Minibinder design against a NUDIX domain-containing protein

This site asks a binder to cover aromatic and aliphatic side chains while also accommodating nearby charges and exposed backbone, across a surface of strands, loops and helix. The target is a NUDIX domain-containing protein from the Terrabacteria group, possibly a single domain of it. All structures and binding outcomes here are computed predictions, with nothing measured.

Target sequence: MNDRPSDSDSAAPPSRPLVCVGALVSGPAGYLIVQTTKWRGSWGVPGGKVEYGETLLAAVEREFVEETGLKITHIRAAQTQEAVRSAEFQKDSHMLLFDFFAQTEDETITPNEEIVQWAWVSLEEALTYPLNSFTRTLVELAIKEGA

Starting binder sequence: SLEGLTPDMPAAEVARRLIERAQAQARVEYAGKSPAEIQRARNRYLAIRTHEFSQRLTQEQKEALLGEIKRQLQ

This is the structural model for those sequences.
């Protein structure tokens, strides 16, 4: 645990932004979107925090296996976003979001505790779900680029 | 619709009703489609209905509801 109490930290704000990754993944049946408790029940993409000593690519691969059991490939940078104390997230957080596009050959999900539901959808259908705003921009980017 | 659902109802009962309503809507609106298509529509309607209702909930109530939905869909 990197955060330790000190005299100056007894009521202090968080010390630094979190670095997070996520990916919009295409598979045989479409693009994966998931419902998680982290986003107050809104829908998004699998992902999570980058750990100390871990690259962004290693983090997004690890998060996908941990949360969904999926192995992803053809990972490429999509966008960078900033969730600065967004009300959409369940905790008051400052997050730097590194988003990727990727592919998978398997659509079988083995969900962890954080995944409530999932769906494989077209990009246009994804926009009909209650996506968090950060995922909505990622889906819109995919549509614009012909992904 | 969210008719008859309140934040103080047991999460299991809310989840059951949300799932039942989403299924009913899917069967009507996707009548004649394959079972897979109907289930996909049900999932989307459930997502929409759950999101709308959750706006009325505290964080603890949201977590309980989402946990029950996950359990009941297994």
């Amino acid at each position: 645990m990197n955060d330790r109490p000190s005299d100056s930290d007894s009521a202090a704000p968080p010390s630094r932004p979190l670095v997070c990754v996520g990916a919009l993944v295409s598979g045989p049946a479409g693009y994966l979107i998931v419902q998680t408790t982290k986003w107050r029940g809104s829908w998004g993409v699998p992902g999570g925090k980058v750990e100390y000593g871990e690259t962004l690519l290693a983090a997004v691969e690890r998060e996908f296996v941990e949360e969904t059991g999926l192995k992803i490939t053809h990972i490429r940078a999509a966008q960078t976003q900033e969730a600065v104390r967004s009300a959409e997230f369940q905790k008051d957080s400052h997050m730097l979001l590194f988003d990727f596009f990727a592919q998978t050959e398997d659509e079988t999900i083995t969900p962890n505790e954080e995944i409530v539901q999932w769906a494989w959808v077209s990009l246009e259908e994804a926009l009909t779900y209650p996506l968090n705003s950060f995922t909505r921009t990622l889906v819109e980017l995919a549509i614009k680029e012909g992904a | 619709s969210l008719e008859g659902l309140t934040p103080d109802m047991p999460a299991a009962e809310v989840a059951r009703r949300l799932i039942e309503r989403a299924q009913a809507q899917a069967r009507v609106e996707y009548a004649g489609k394959s079972p897979a298509e109907i289930q996909r529509a049900r999932n989307r309607y459930l997502a929409i209905r759950t999101h709308e209702f959750s706006q009325r909930l505290t964080q603890e109530q949201k977590e309980a509801l989402l946990g029950e939905i996950k359990r009941q869909l297994q």

The 74-residue binder engages through its second and third helices. In helix 2, R40 pairs with target E125, while R44, A47 and H51 cover target W43, Y129 and P130. In helix 3, Q59 and K62 lie near the target's own R40, and L66, K70 and L73 meet the region around target V116. Each variant mutates the current lead, initially this starting binder.

Think of R to K at position 40, together with L to V at position 66, as a large downgrade to predicted binding. Binder R40 makes a salt bridge with target E125, and L66 rests against target T37, G41 and V116. With both shortened, no reliable complex is modelled. Either mutation could be responsible.

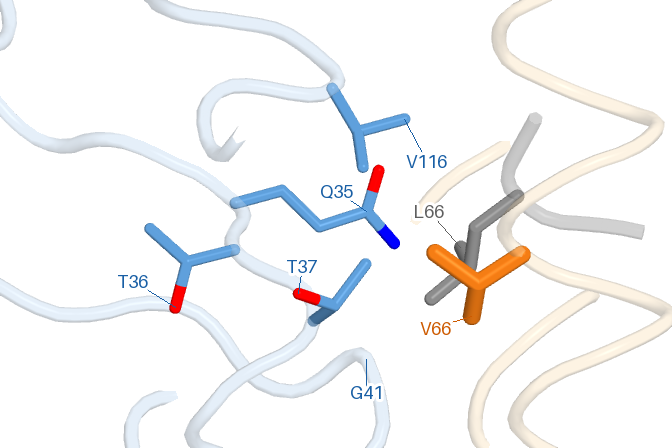
L to V at position 66 near target T37, G41 and V116, with the old side chain gray, the new one orange and target residues blue. Each close-up shows one of several predicted models, with close polar atoms joined by dashes; the description keeps to bonds found in a majority of the models.

As long as Q to D at position 59 is included, the binder is predicted to outbind the current lead. A hydrogen bond to target R40 becomes a salt bridge, and the complementary charge plausibly outweighs a lost contact between binder A47 and target P130. D59 is carried forward.

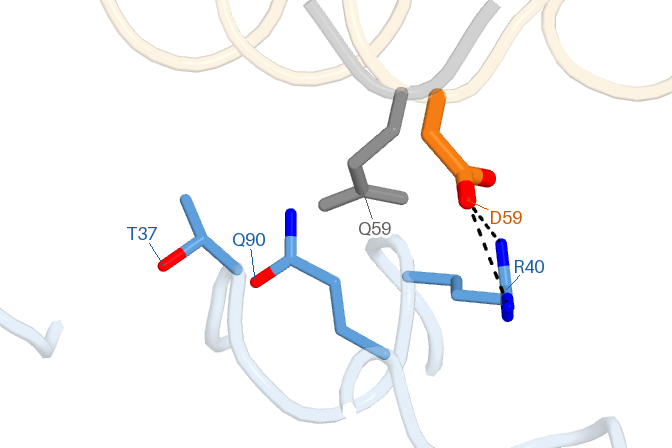
Q to D at position 59, with target T37, R40 and Q90.

D to E at position 59 probably leaves the binder holding the target less tightly, as modelled. Glutamate keeps the salt bridge and also lies against target R40, so the contacts do not explain the decline. A longer, more flexible side chain may cost more to hold in place.

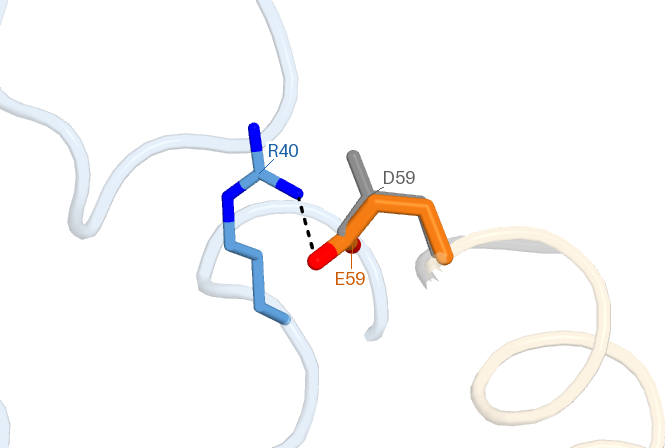
D to E at position 59, with target R40.

Relative to the current lead, A to F at position 47 seems to strongly disfavor the predicted complex. Alanine nestles against target W43 and Y129, whereas phenylalanine yields no dependable placement of the binder. The ring likely needs more room than this spot offers.

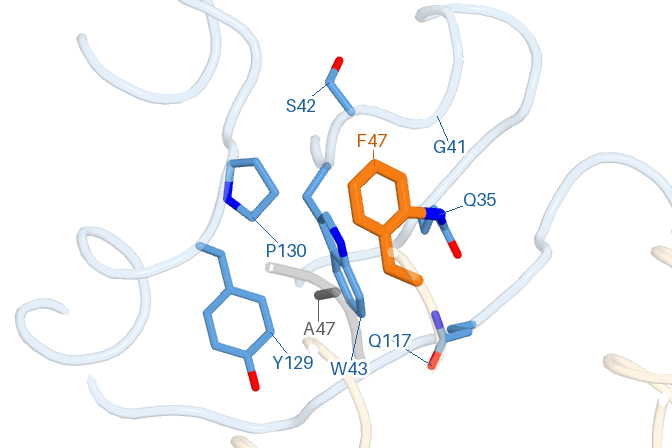
A to F at position 47, with target W43, Y129 and P130.

In the variant with L to H at position 46, the predicted interaction is strengthened. Leucine only grazes target Q117, but histidine hydrogen bonds to it, suggesting that this amide suits a polar partner. Binder I69 also gains contact with target V116. H46 joins the lead.

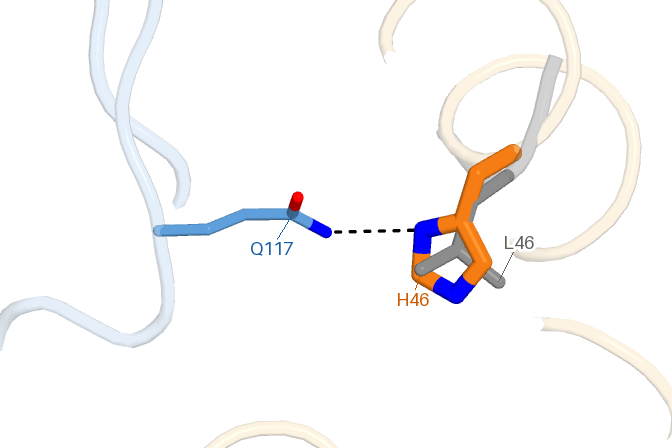
L to H at position 46, with target Q117.

Think of T to Q at position 50 as a downgrade to predicted binding. Threonine hardly reaches target Q35, while glutamine hydrogen bonds to it, and binder I69 picks up contact with target Q117. These gains leave the decline unexplained.

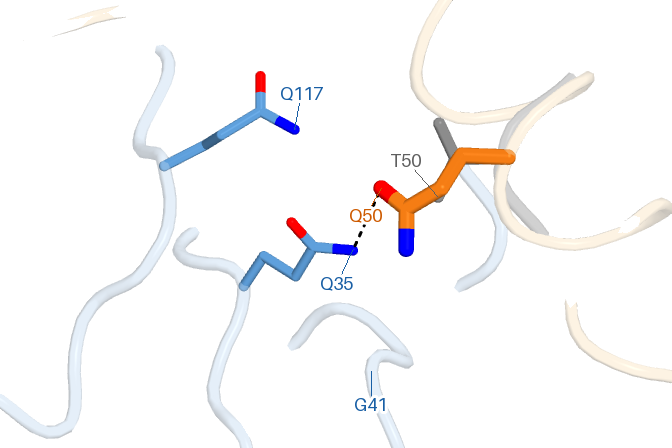
T to Q at position 50, with target Q35, G41 and Q117.

With H to F at position 51 included, the binder is expected to track the current lead closely. Histidine leans on target P130, and phenylalanine extends that coverage to G41 and S42. The broader contact brings no clear benefit, and the lead is unchanged.

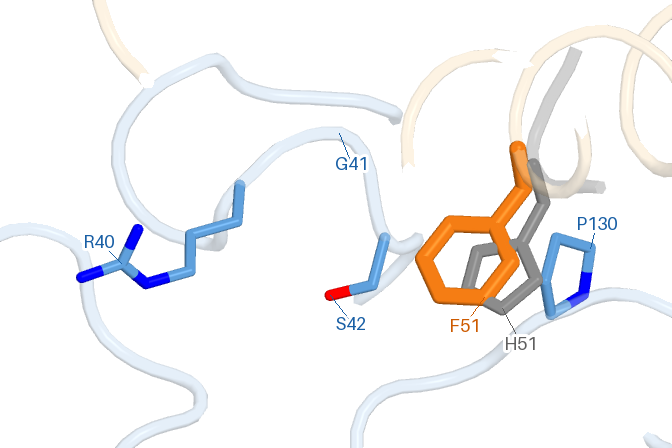
H to F at position 51, with target G41, S42 and P130.

Probably, I to L at position 48 loosens the binder's predicted grip. Both isomers merely brush target T128 and P130, so the contacts offer no explanation.

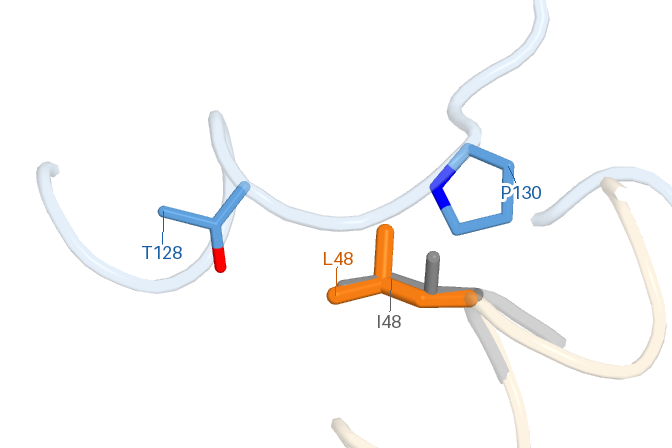
I to L at position 48, with target T128 and P130.

Relative to the current lead, R to H at position 44 seems to greatly disfavor complex formation in the prediction. Here arginine forms a salt bridge with target E125 and a backbone hydrogen bond with Y129, which it also lies against. Histidine keeps the Y129 packing and hydrogen bonds to T128, but loses both earlier polar links. Although binder R40 now pairs with E125, L66 loses target T37 and V116. Arginine's reach and charge may help seat the whole binder.

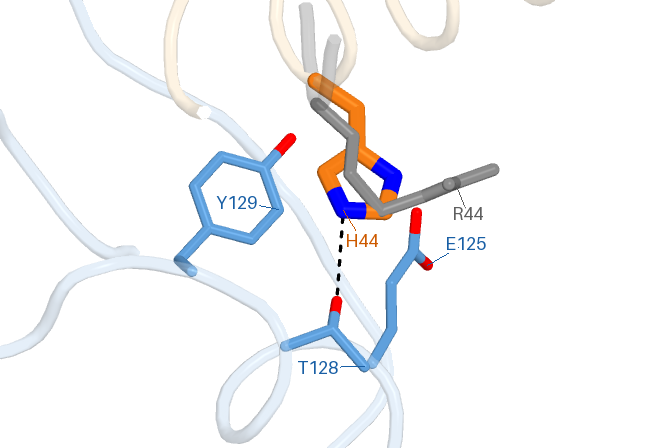
R to H at position 44, with target E125, T128 and Y129.

In the variant with A to D at position 47, the predicted interaction is severely weakened. Alanine's contacts with target W43, Y129 and P130 give way to no credible complex. Burying a larger, charged group among these rings is probably costly.

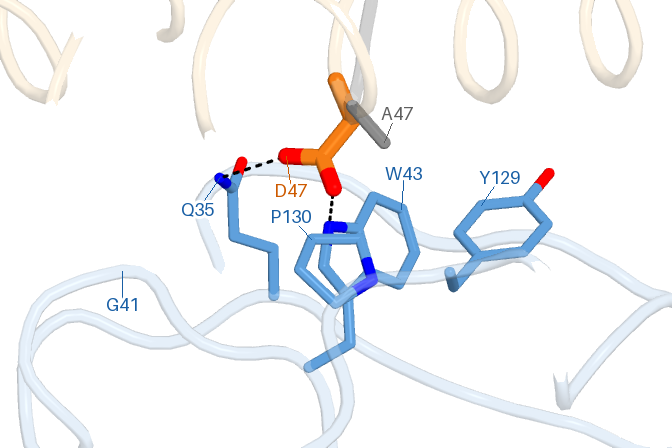
A to D at position 47, with target W43, Y129 and P130.

Think of A to V at position 47 as a major downgrade to predicted binding. Valine touches the same three target rings, but binder L66, I69 and L73 lose contact with target G41, V116 and Q117, respectively. Even modest bulk may push the binder out of position, and a size limit would fit all three substitutions here.

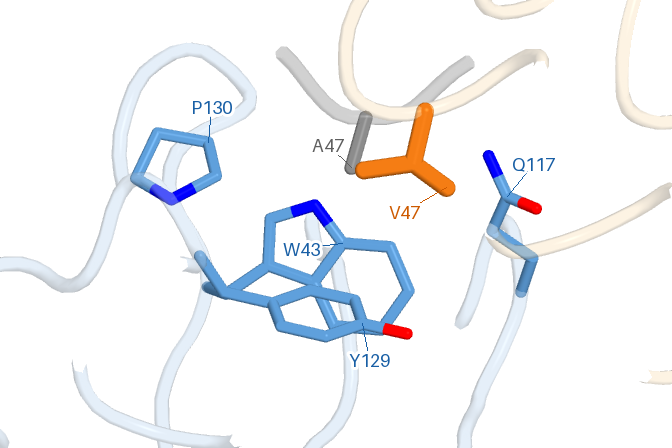
A to V at position 47, with target W43, Y129 and P130.

As long as N to Q at position 43 and H to F at position 51 are both included, the binder is expected to outbind the current lead. Asparagine scarcely meets target W118 and Y129, while the longer glutamine hydrogen bonds to the W118 backbone and contacts A119. F51 adds target S42 to its P130 contact, and binder L66 loses target V116. Because F51 alone is about neutral on the same lead, Q43 is the likelier source of the gain, though the two may cooperate. Both are kept.

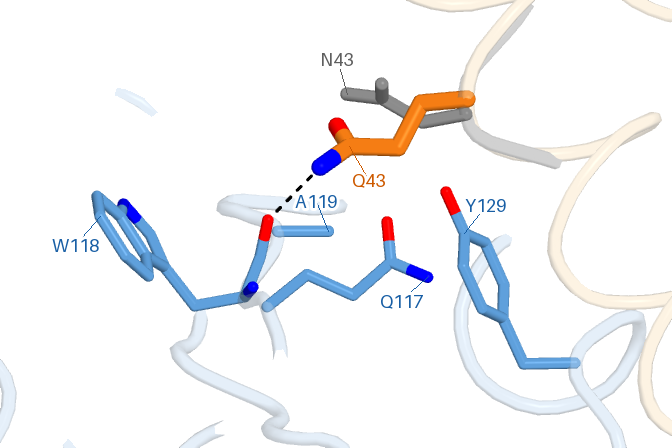
N to Q at position 43, with target Q117, W118, A119 and Y129.

K to S at position 62, combined with I to A at position 69, probably tightens binding in the model. Lysine places a positive charge against target R40, and serine removes it, only skimming R40 and G41. Alanine gives up most of isoleucine's contact with target V116. Meanwhile, binder Q43 trades target A119 for contact with W43 and hydrogen bonds to Q117 and Y129. Relieved repulsion and closer seating are both plausible, but neither mutation is tested alone. Both enter the lead.

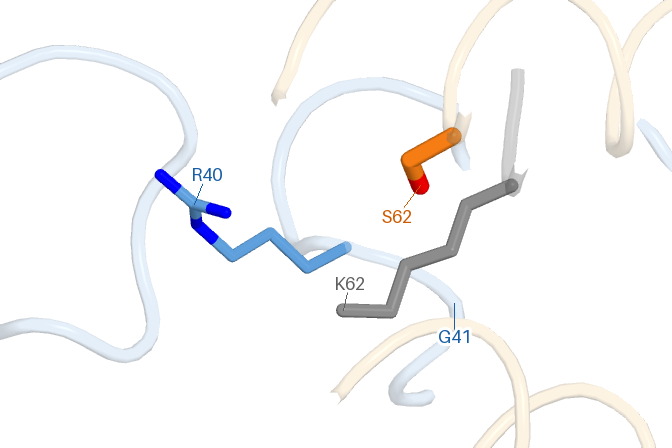
K to S at position 62, with target R40 and G41.

Relative to the current lead, H to F at position 46 with D to M at position 59 seems to disfavor the modelled complex. Phenylalanine touches target Q117 without histidine's hydrogen bond, and binder Q43 loses its bond to Q117 too. Methionine lies along target R40 and Q90 but cannot form the salt bridge. Binder T50 and S54 gain hydrogen bonds with target Q35 and R40, apparently too little compensation. The two mutations' effects cannot be separated.

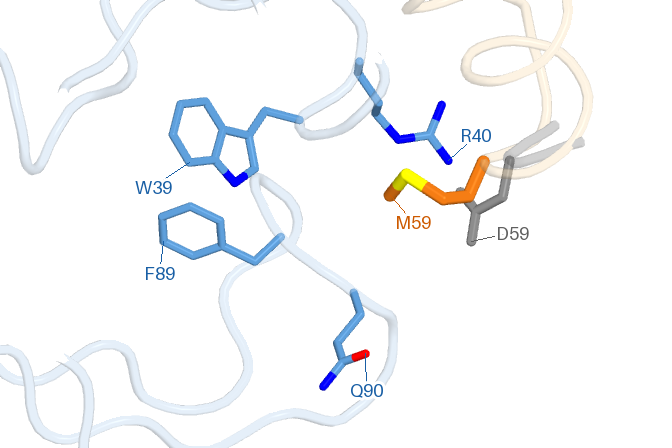
D to M at position 59, with target W39, R40, F89 and Q90.

In the variant with R to Y at position 40, the computed interaction is weakened. The binder's arginine makes a salt bridge with target E125 and a hydrogen bond to the W120 backbone. Tyrosine rests against E125 and Y129 but supplies neither link, suggesting that these polar bonds matter more than aromatic contact.

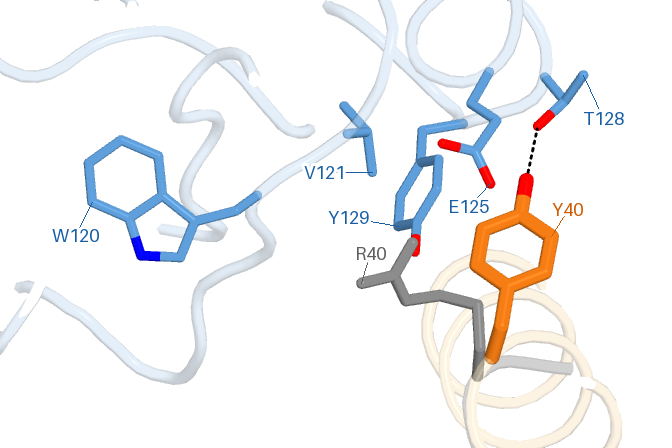
R to Y at position 40, with target W120, E125 and Y129.

Think of I to Y at position 48 as neutral for predicted binding. Isoleucine is at the fringe of target T128 and P130, while tyrosine covers T128, Y129 and P130 and hydrogen bonds to the backbone of the first two. Binder T50 and S54 also gain hydrogen bonds. Why this brings no clear improvement is not evident, and I48 stays.

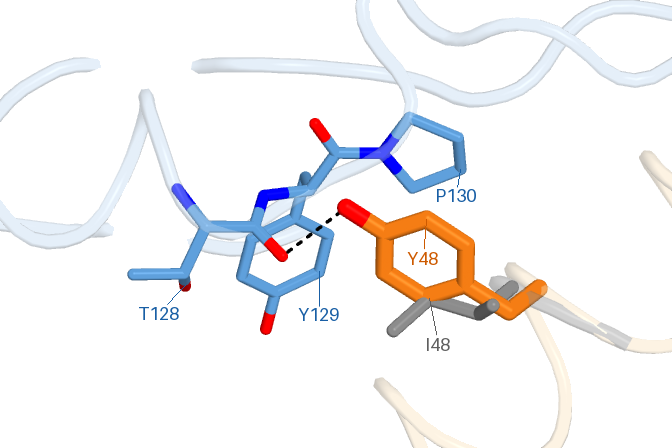
I to Y at position 48, with target T128, Y129 and P130.

The best design overall carries Q43, H46, F51, D59, S62 and A69. Its interface is confidently modelled, and its predicted binding is far better than the starting binder's.

Final binder sequence: SLEGLTPDMPAAEVARRLIERAQAQARVEYAGKSPAEIQRARQRYHAIRTFEFSQRLTDEQSEALLGEAKRQLQ

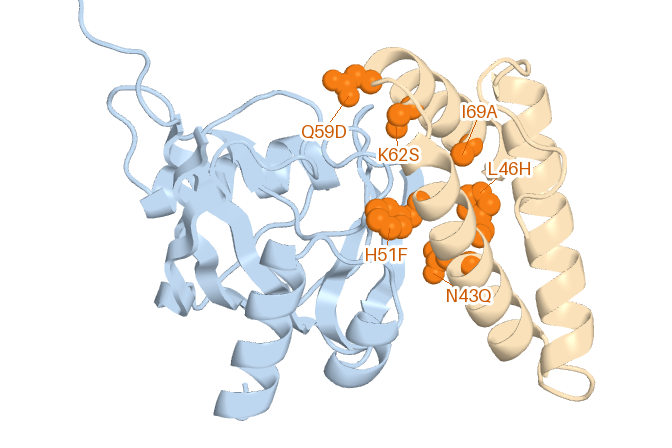
The final complex, with the target pale blue, the binder pale orange and side chains that differ from the start as orange spheres.

On binder helix 2, the predictions favor alanine at position 47 against target W43 and P130, with arginines at 40 and 44 by target E125 and Y129. They favor hydrogen bonding side chains around target Q117 and W118, namely glutamine at 43 and histidine at 46. Either histidine or phenylalanine serves at 51. On helix 3, they favor a short acid at 59 facing target R40 and, as a pair, small neutral residues at 62 and 69. The final model also retains L66 against target T37, G41 and V116, and K70 bonded to the backbone of target N112 and I115, though neither is tested alone.

The predictions argue against added bulk at 47, replacing either arginine, and probably a positive charge beside target R40. Extra contacts, such as those gained at positions 48 and 50, do not by themselves mean tighter predicted binding.